# Reading a nanobody's interface with a Tepidibacter Se/S carrier-like protein

The nanobody covers a patch of strands and adjoining loops, with hydrophobic side chains and prolines flanked by lysines and arginines. This surface belongs to a putative Se/S carrier protein-like domain-containing protein from Tepidibacter. All structures and outcomes here are computed predictions, and none comes from an experiment.

Target: MIRYYVLFASHNDGLCFEKVLKDNSLKYTIVPTPRILSKCCGISIMLKEEVLEKVKYLINNNKLKNEGLYRVNKETKEYERVC

Starting nanobody: QWQLVESGGGLVQAGGSLRLSCTASGFTVSSYGMGWYRQTAGNEREWVAWIYSDGGTFYADSVKGRFTISRDNAKNTVYLQMNSLKPEDTAVYYCAAADEDDLFDEEDYYWGQGTPVTVSS

Folding the sequences together gives this model.
């Protein structure tokens, strides 16, 4: 099962990102940053596959600040940065 | 088999304090990320606070400075100290646990049954 996580350098960046998702009625979940993606404690945004392409578009179109969009396999714990 | 049991909820006046407890059985909290969520009628669960196994803590902006999450590994228990309570803090509070090697996806959390908190003006 695949999940996507957007990481942030600051809480303000996360809040700005969330606002854009809300304005576009996209589903997301605020979760603690998974330790396999970062040793820094922080908030991240979890996304499912169905919203991924629209979110990638919004990142590029709106220049949304982030520290990466990661694709994670929940079963194997393998991950890769996709944006 | 694992279980999370919340306690400490109830009715309290605005400006008051409550301490929620979440005791685990069937697993050791020291190895898990632990957190609190809350839910009001007709809404999705809202994240409140998180504590990593190494002690790092995070809070939602709406509760930062008023709520404190902590753990007591000897009692296998996680606490949420809620100070300066407001009517908008009224909700059912749920304890959650996640293996930190698993991803923090709400579908995969271990959940308690919830403890209701009502803050009256």
């Amino acid at each position: 099962m695949i999940r996507y996580y957007v990481l942030f350098a600051s809480h303000n960046d996360g809040l700005c990102f969330e606002k854009v998702l809300k304005d576009n009625s996209l589903k997301y979940t605020i979760v603690p940053t998974p330790r396999i993606l970062s040793k820094c404690c922080g908030i991240s945004i979890m996304l499912k596959e169905e919203v991924l392409e629209k979110v990638k578009y919004l990142i590029n179109n709106n220049k949304l600040k982030n520290e990466g969009l990661y694709r994670v396999n929940k079963e194997t714990k393998e991950y890769e940065r996709v944006c | 088999q694992w279980q999370l049991v919340e306690s400490g909820g109830g009715l309290v006046q605005a400006g008051g304090s409550l301490r929620l407890s979440c005791t685990a059985s069937g697993f050791t909290v020291s190895s898990y990320g632990m957190g609190w969520y809350r839910q009001t009628a007709g809404n999705e669960r809202e994240w409140v606070a998180w504590i990593y196994s190494d002690g790092g803590t995070f809070y939602a902006d709406s509760v930062k400075g008023r709520f404190t999450i902590s753990r007591d590994n000897a009692k296998n228990t996680v606490y949420l100290q809620m100070n300066s309570l407001k009517p908008e803090d009224t909700a059912v509070y749920y304890c959650a646990a996640a293996d930190e090697d698993d991803l923090f996806d709400e579908e995969d959390y271990y959940w308690g049954q919830g403890t209701p908190v009502t803050v009256s003006s």

Numbering is sequential along each chain, with no antibody scheme. Initially, the binder's framework Trp47 rests on target Ile30 and Ile43, while CDR2 covers target Pro32, Cys41 and Gly42. In CDR3, Leu103 and Phe104 meet around target Pro34, and acidic residues pair with target Arg3, Lys48, Lys74 and Lys77. Each candidate is made from, and compared with, the best design so far, called the working design.

## D105V+D108M

With D105V+D108M, predicted affinity decreases. Both CDR3 aspartates originally form salt bridges with target Lys74, and Asp105 also pairs with target Arg3. The candidate cannot be placed reliably, but neutral side chains cannot make those bridges, a likely cost.

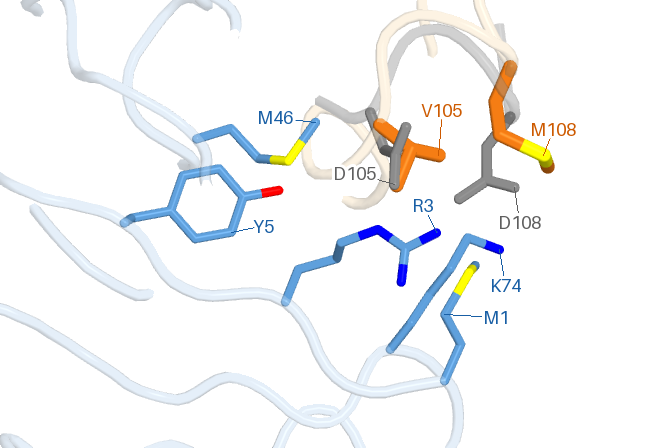
D105V+D108M near target Arg3 and Lys74, with old side chains gray, new ones orange and target residues blue. Throughout, dashed lines are the polar contacts of just the one model drawn; the discussion ignores those that don't recur across predictions.

## F58I

F58I leaves predicted affinity about the same, and the starting design stays. In CDR2, phenylalanine lies against target Cys41 and Gly42, whereas isoleucine touches target Ile43, apparently an even trade.

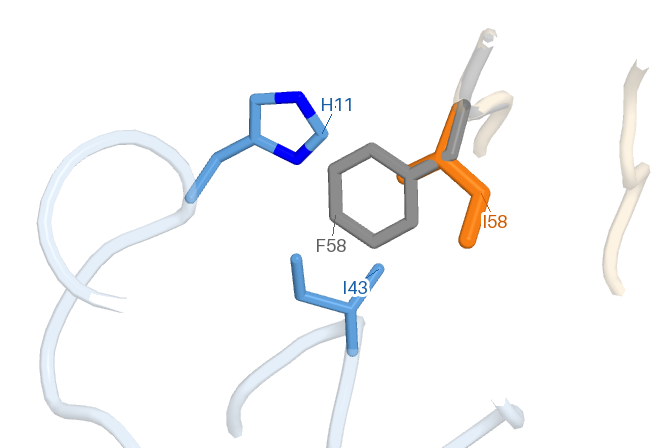
F58I beside target His11 and Ile43, with the old binder laid onto the new pose.

## F58Y+L103D

Predicted affinity holds steady with F58Y+L103D, which is not kept. Binder Leu103 contacts target Tyr5, Pro34, Ile36, Val72 and Lys74. Aspartate retains only Pro34, but adds packing and a hydrogen bond at target Arg35, the bond going to its backbone. Binder Tyr58 touches just target Gly42. The pose shifts, which may help offset the lost hydrophobic contact.

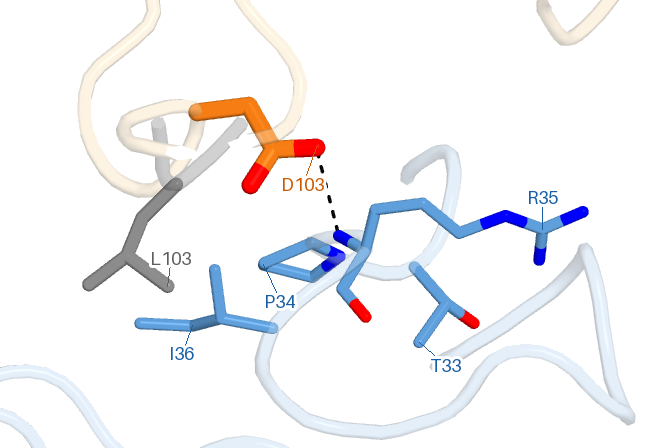
L103D near target Pro34 and Arg35, with the old binder superposed on the new pose.

## F104M+D108K

F104M+D108K decreases predicted affinity. It removes a ring spanning target Val31 through Pro34 and reverses a charge that pairs with target Lys74. Poorer packing and repulsion are both plausible, though the new geometry is too uncertain to tell.

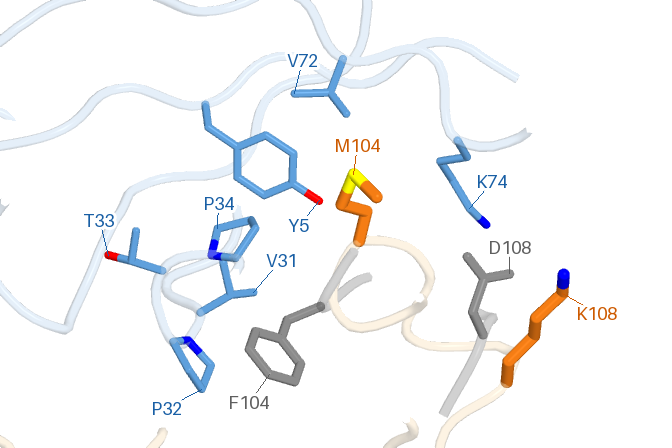
F104M+D108K with target Val31, Pro34 and Lys74.

## F58Y+F104P

Predicted affinity increases with F58Y+F104P, which becomes the working design. Binder Pro104 keeps the phenylalanine's contacts with target Val31, Pro32 and Pro34, gives up Thr33, and gains both packing and a backbone hydrogen bond with target Tyr5. Proline's restricted backbone may hold CDR3 in a suitable shape. Binder Tyr58 adds target Ile43 to its contacts, so either mutation could contribute.

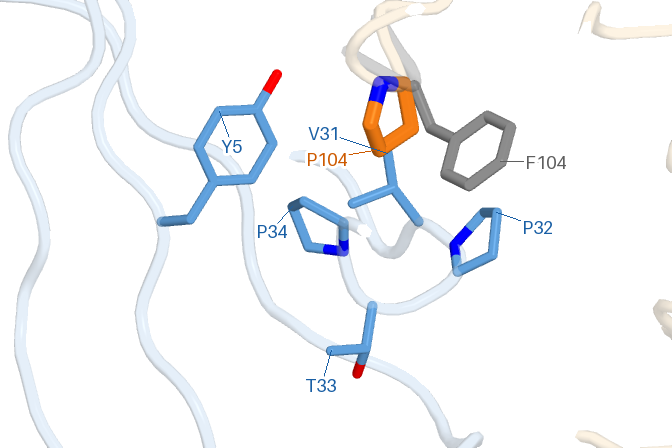
F104P among target Tyr5, Val31, Pro32 and Pro34.

## Y58L+P104D

For Y58L+P104D, predicted affinity decreases. No dependable pose emerges. Leucine replaces the ring lying along target Cys41 to Ile43, and aspartate brings a charge to the largely nonpolar site by target Val31 and Pro34, where shedding water would probably be costly.

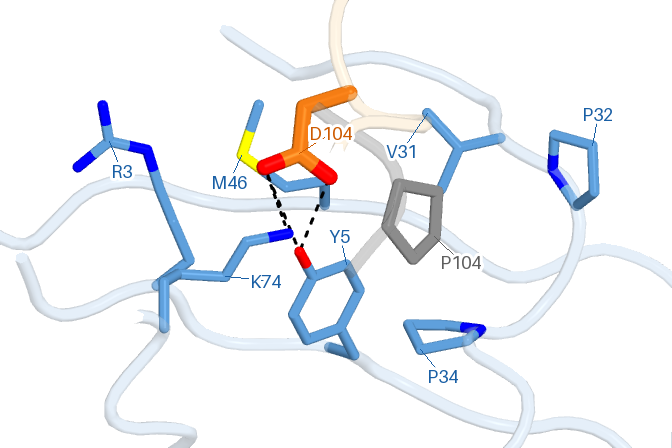
P104D with target Tyr5, Val31 and Pro34.

## L103R+E106Q

L103R+E106Q brings a large decrease in predicted affinity. In the working design, Leu103 sits against target Tyr5, Val72 and Lys74, while Glu106 hydrogen-bonds to target Thr29. The new contacts are unresolved, but both mutations make CDR3 less negative, which may suit this basic surface poorly.

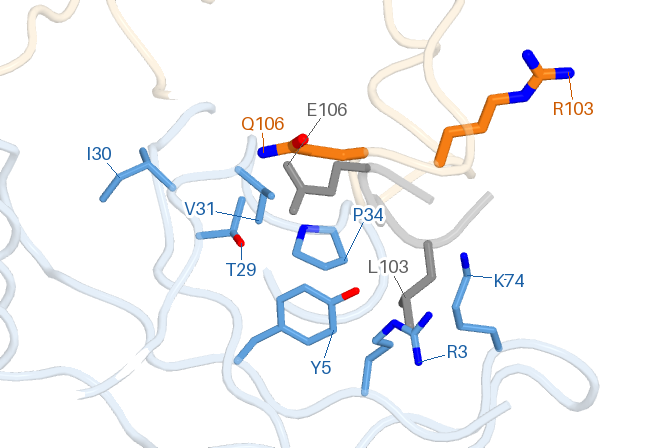
L103R+E106Q near target Tyr5, Thr29 and Lys74.

## Y58W+L103R

With Y58W+L103R, predicted affinity again decreases sharply, and the pose is uncertain. Arginine replacing the leucine beside target Lys74 is the common suspect. It is never tested alone, however, and tryptophan could also crowd target Cys41 and Gly42.

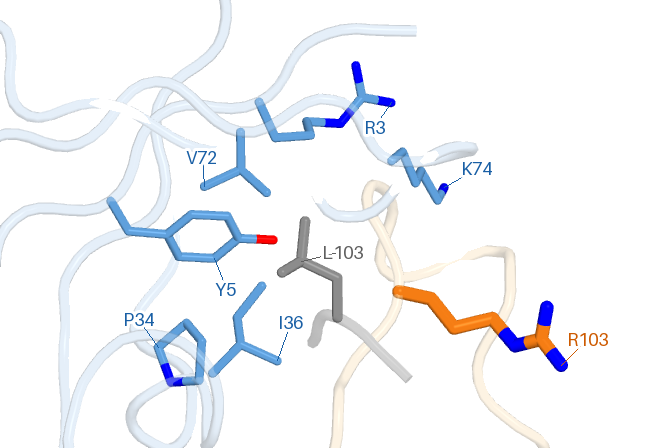
L103R near target Tyr5, Val72 and Lys74, with the variant laid onto the earlier design's pose.

## D102Y+D105E

D102Y+D105E decreases predicted affinity. Binder Asp102 only grazes target Lys77, whereas tyrosine rests against target Ile36 and Lys77. Meanwhile, binder Glu105 keeps the aspartate's bridge to target Arg3 but loses target Lys74 and Met46. Side-chain length may therefore matter as well as charge, although framework contacts also disappear.

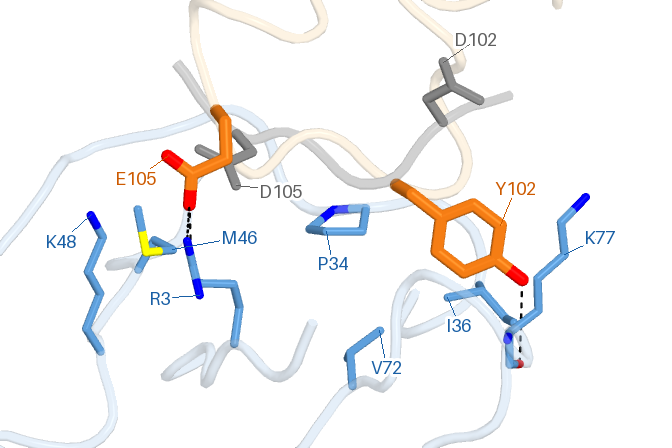
D102Y+D105E with target Arg3, Ile36, Met46 and Lys77.

## Y52W+S53Y

The CDR2 pair Y52W+S53Y gives a decrease in predicted affinity. Binder Tyr53 leans on target Arg35, which serine hardly reaches. Tryptophan at binder position 52 still covers target Pro32 and Cys41, but lacks tyrosine's hydrogen bonds to the backbone of target Thr33 and Gly42. Those bonds may be worth more than the added bulk.

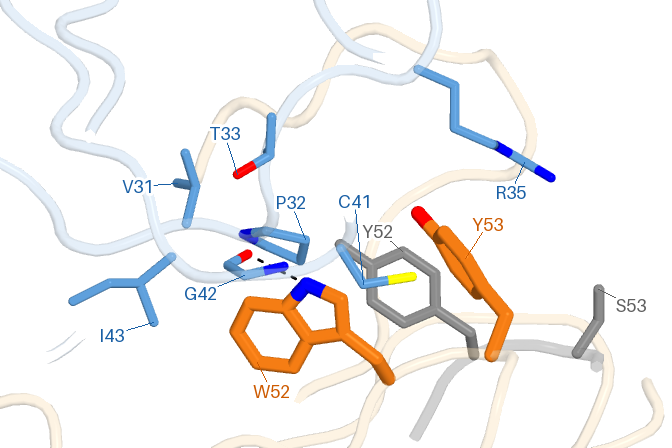
Y52W+S53Y beside target Pro32, Thr33, Arg35 and Gly42.

## E100D+E106P

E100D+E106P increases predicted affinity, and both mutations are carried forward. Binder residue 100 switches its salt bridge from target Arg35 to Lys77. Binder Pro106 trades glutamate's hydrogen bond with target Thr29 for packing against target Val31 and Met46, nonpolar partners that plausibly suit its ring. The pose shifts and framework contacts rearrange, so the gain has no single clear source.

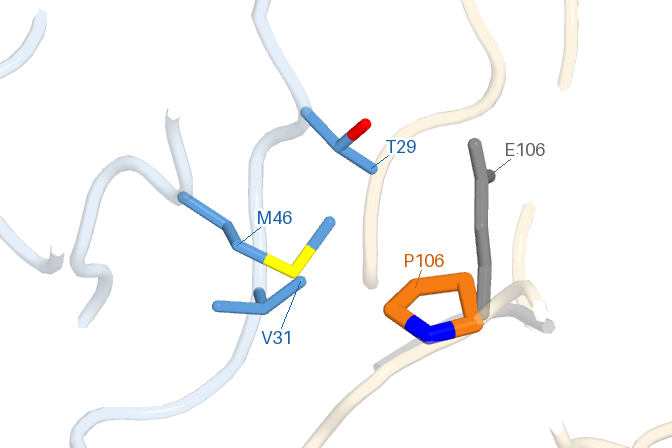
E106P beside target Thr29, Val31 and Met46.

## Y109F

Predicted affinity increases with Y109F, which joins the working design. The CDR3 tyrosine makes no lasting target contact, while phenylalanine reaches target Val31. Dropping the hydroxyl probably lets the ring settle against this hydrophobic side chain. As the pose shifts, binder Tyr37 regains a hydrogen bond to the backbone of target Ile30, and binder Glu44 a salt bridge with target Lys27.

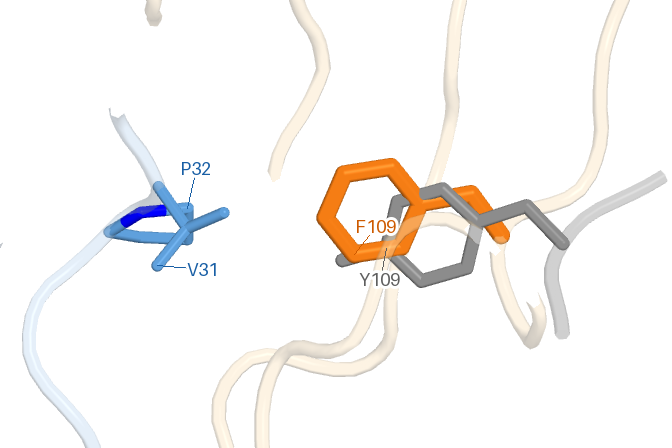
Y109F next to target Val31 and Pro32.

## D101E+F109L

D101E+F109L decreases predicted affinity steeply. Binder Asp101 forms a salt bridge with target Arg35, which the longer glutamate only brushes, and leucine loses the phenylalanine's hold on target Val31. Both mutations look conservative, yet each removes a contact, and new salt bridges elsewhere apparently do not compensate.

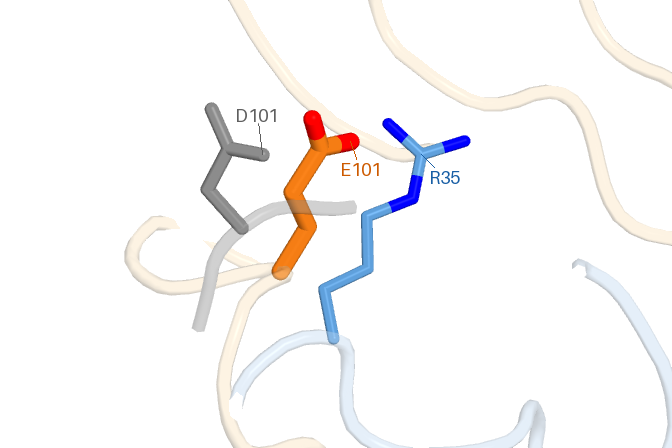
D101E beside target Arg35.

## Y32K+P104F

With Y32K+P104F, predicted affinity decreases. Neither residue at CDR1 position 32 steadily touches the target. Binder Phe104 keeps the backbone hydrogen bond to target Tyr5, but exchanges proline's packing there for target Thr33, making this mutation the likelier cause.

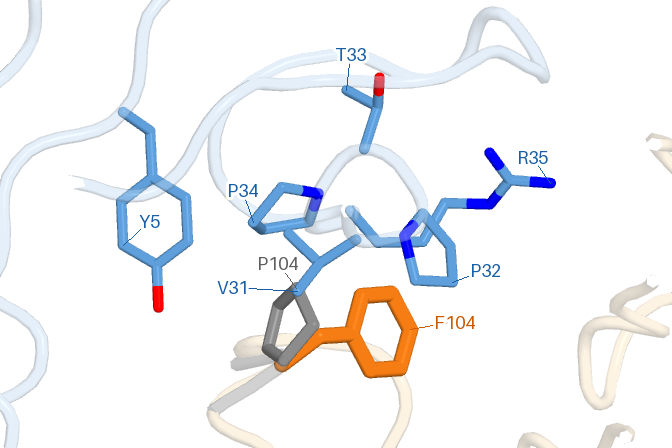
P104F among target Tyr5, Pro32, Thr33 and Arg35.

## Y58I+D105I

Y58I+D105I produces a large decrease in predicted affinity. Binder Ile58 gains target Pro32 but loses His11 and Ile43. Binder Ile105 touches target Met1 and Lys74, without aspartate's bridges to Arg3 and Lys74. Since isoleucine at 58 is tolerated in the starting design, the lost charge seems the stronger explanation, though the background now differs.

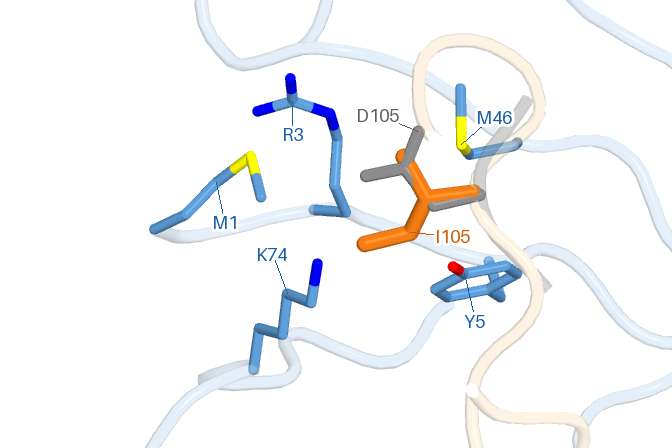
D105I near target Met1, Arg3 and Lys74.

## P104F

On its own, P104F decreases predicted affinity sharply. Phenylalanine lies along target Pro32 to Pro34, losing proline's contacts with target Val31 and Tyr5, including the hydrogen bond. This isolates the value of binder Pro104 in the working design. The contacts do not reveal why adding Y32K preserves that bond and softens the loss.

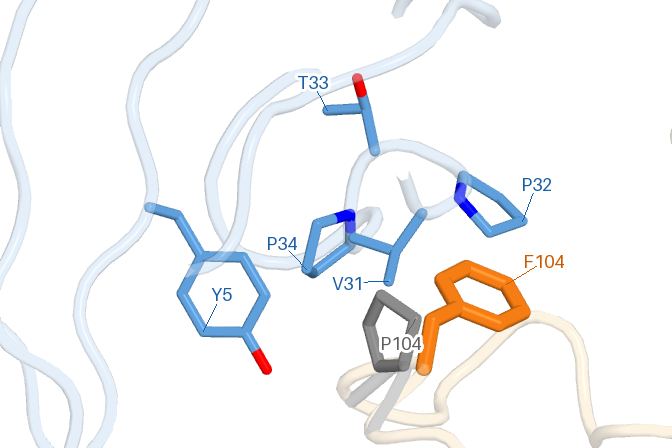
P104F with target Tyr5, Val31 and Pro34.

## The final design and what the target favors

The best design carries F58Y+E100D+F104P+E106P+Y109F. Its predicted affinity is far higher than the start's, with moderate confidence in the modelled interface.

Final nanobody: QWQLVESGGGLVQAGGSLRLSCTASGFTVSSYGMGWYRQTAGNEREWVAWIYSDGGTYYADSVKGRFTISRDNAKNTVYLQMNSLKPEDTAVYYCAAADDDDLPDPEDFYWGQGTPVTVSS

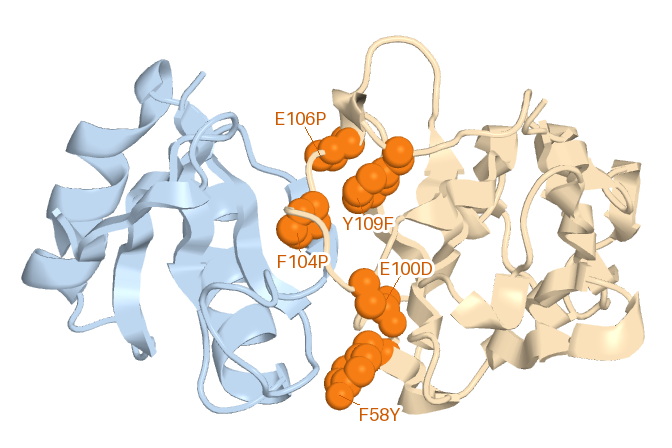
The final complex, with the target pale blue, the binder pale orange and side chains that differ from the start as orange spheres.

The predictions favor a CDR3 that fits closely around target Val31, with proline at binder position 104 also engaging target Tyr5, proline at 106 reaching target Met46, and phenylalanine at 109. Single mutations support Pro104 and Phe109, whereas Pro106, Tyr58 and Asp100 each enter with a partner, and Asp100 ends with no steady contact. Leucine suits binder position 103, although aspartate is tolerated in one shifted pose.

Around this core, they favor acids facing the target's basic residues: binder Asp105 with target Arg3 and Lys74, Glu107 with target Arg3 and Lys48, Asp108 with target Lys74, and Asp101 with target Arg35. The binder's aromatic Trp47, Trp50, Tyr52 and Tyr58 cover the region around target Pro32 and Cys41 to Ile43, with Tyr52 hydrogen-bonding to the target backbone.

The clearest change to avoid is restoring phenylalanine at binder position 104. On the weaker evidence of paired mutations, the predictions also disfavor arginine at 103, removing the acids at 105 and 108, lengthening those at 101 and 105, leucine at 109 and tryptophan at 52.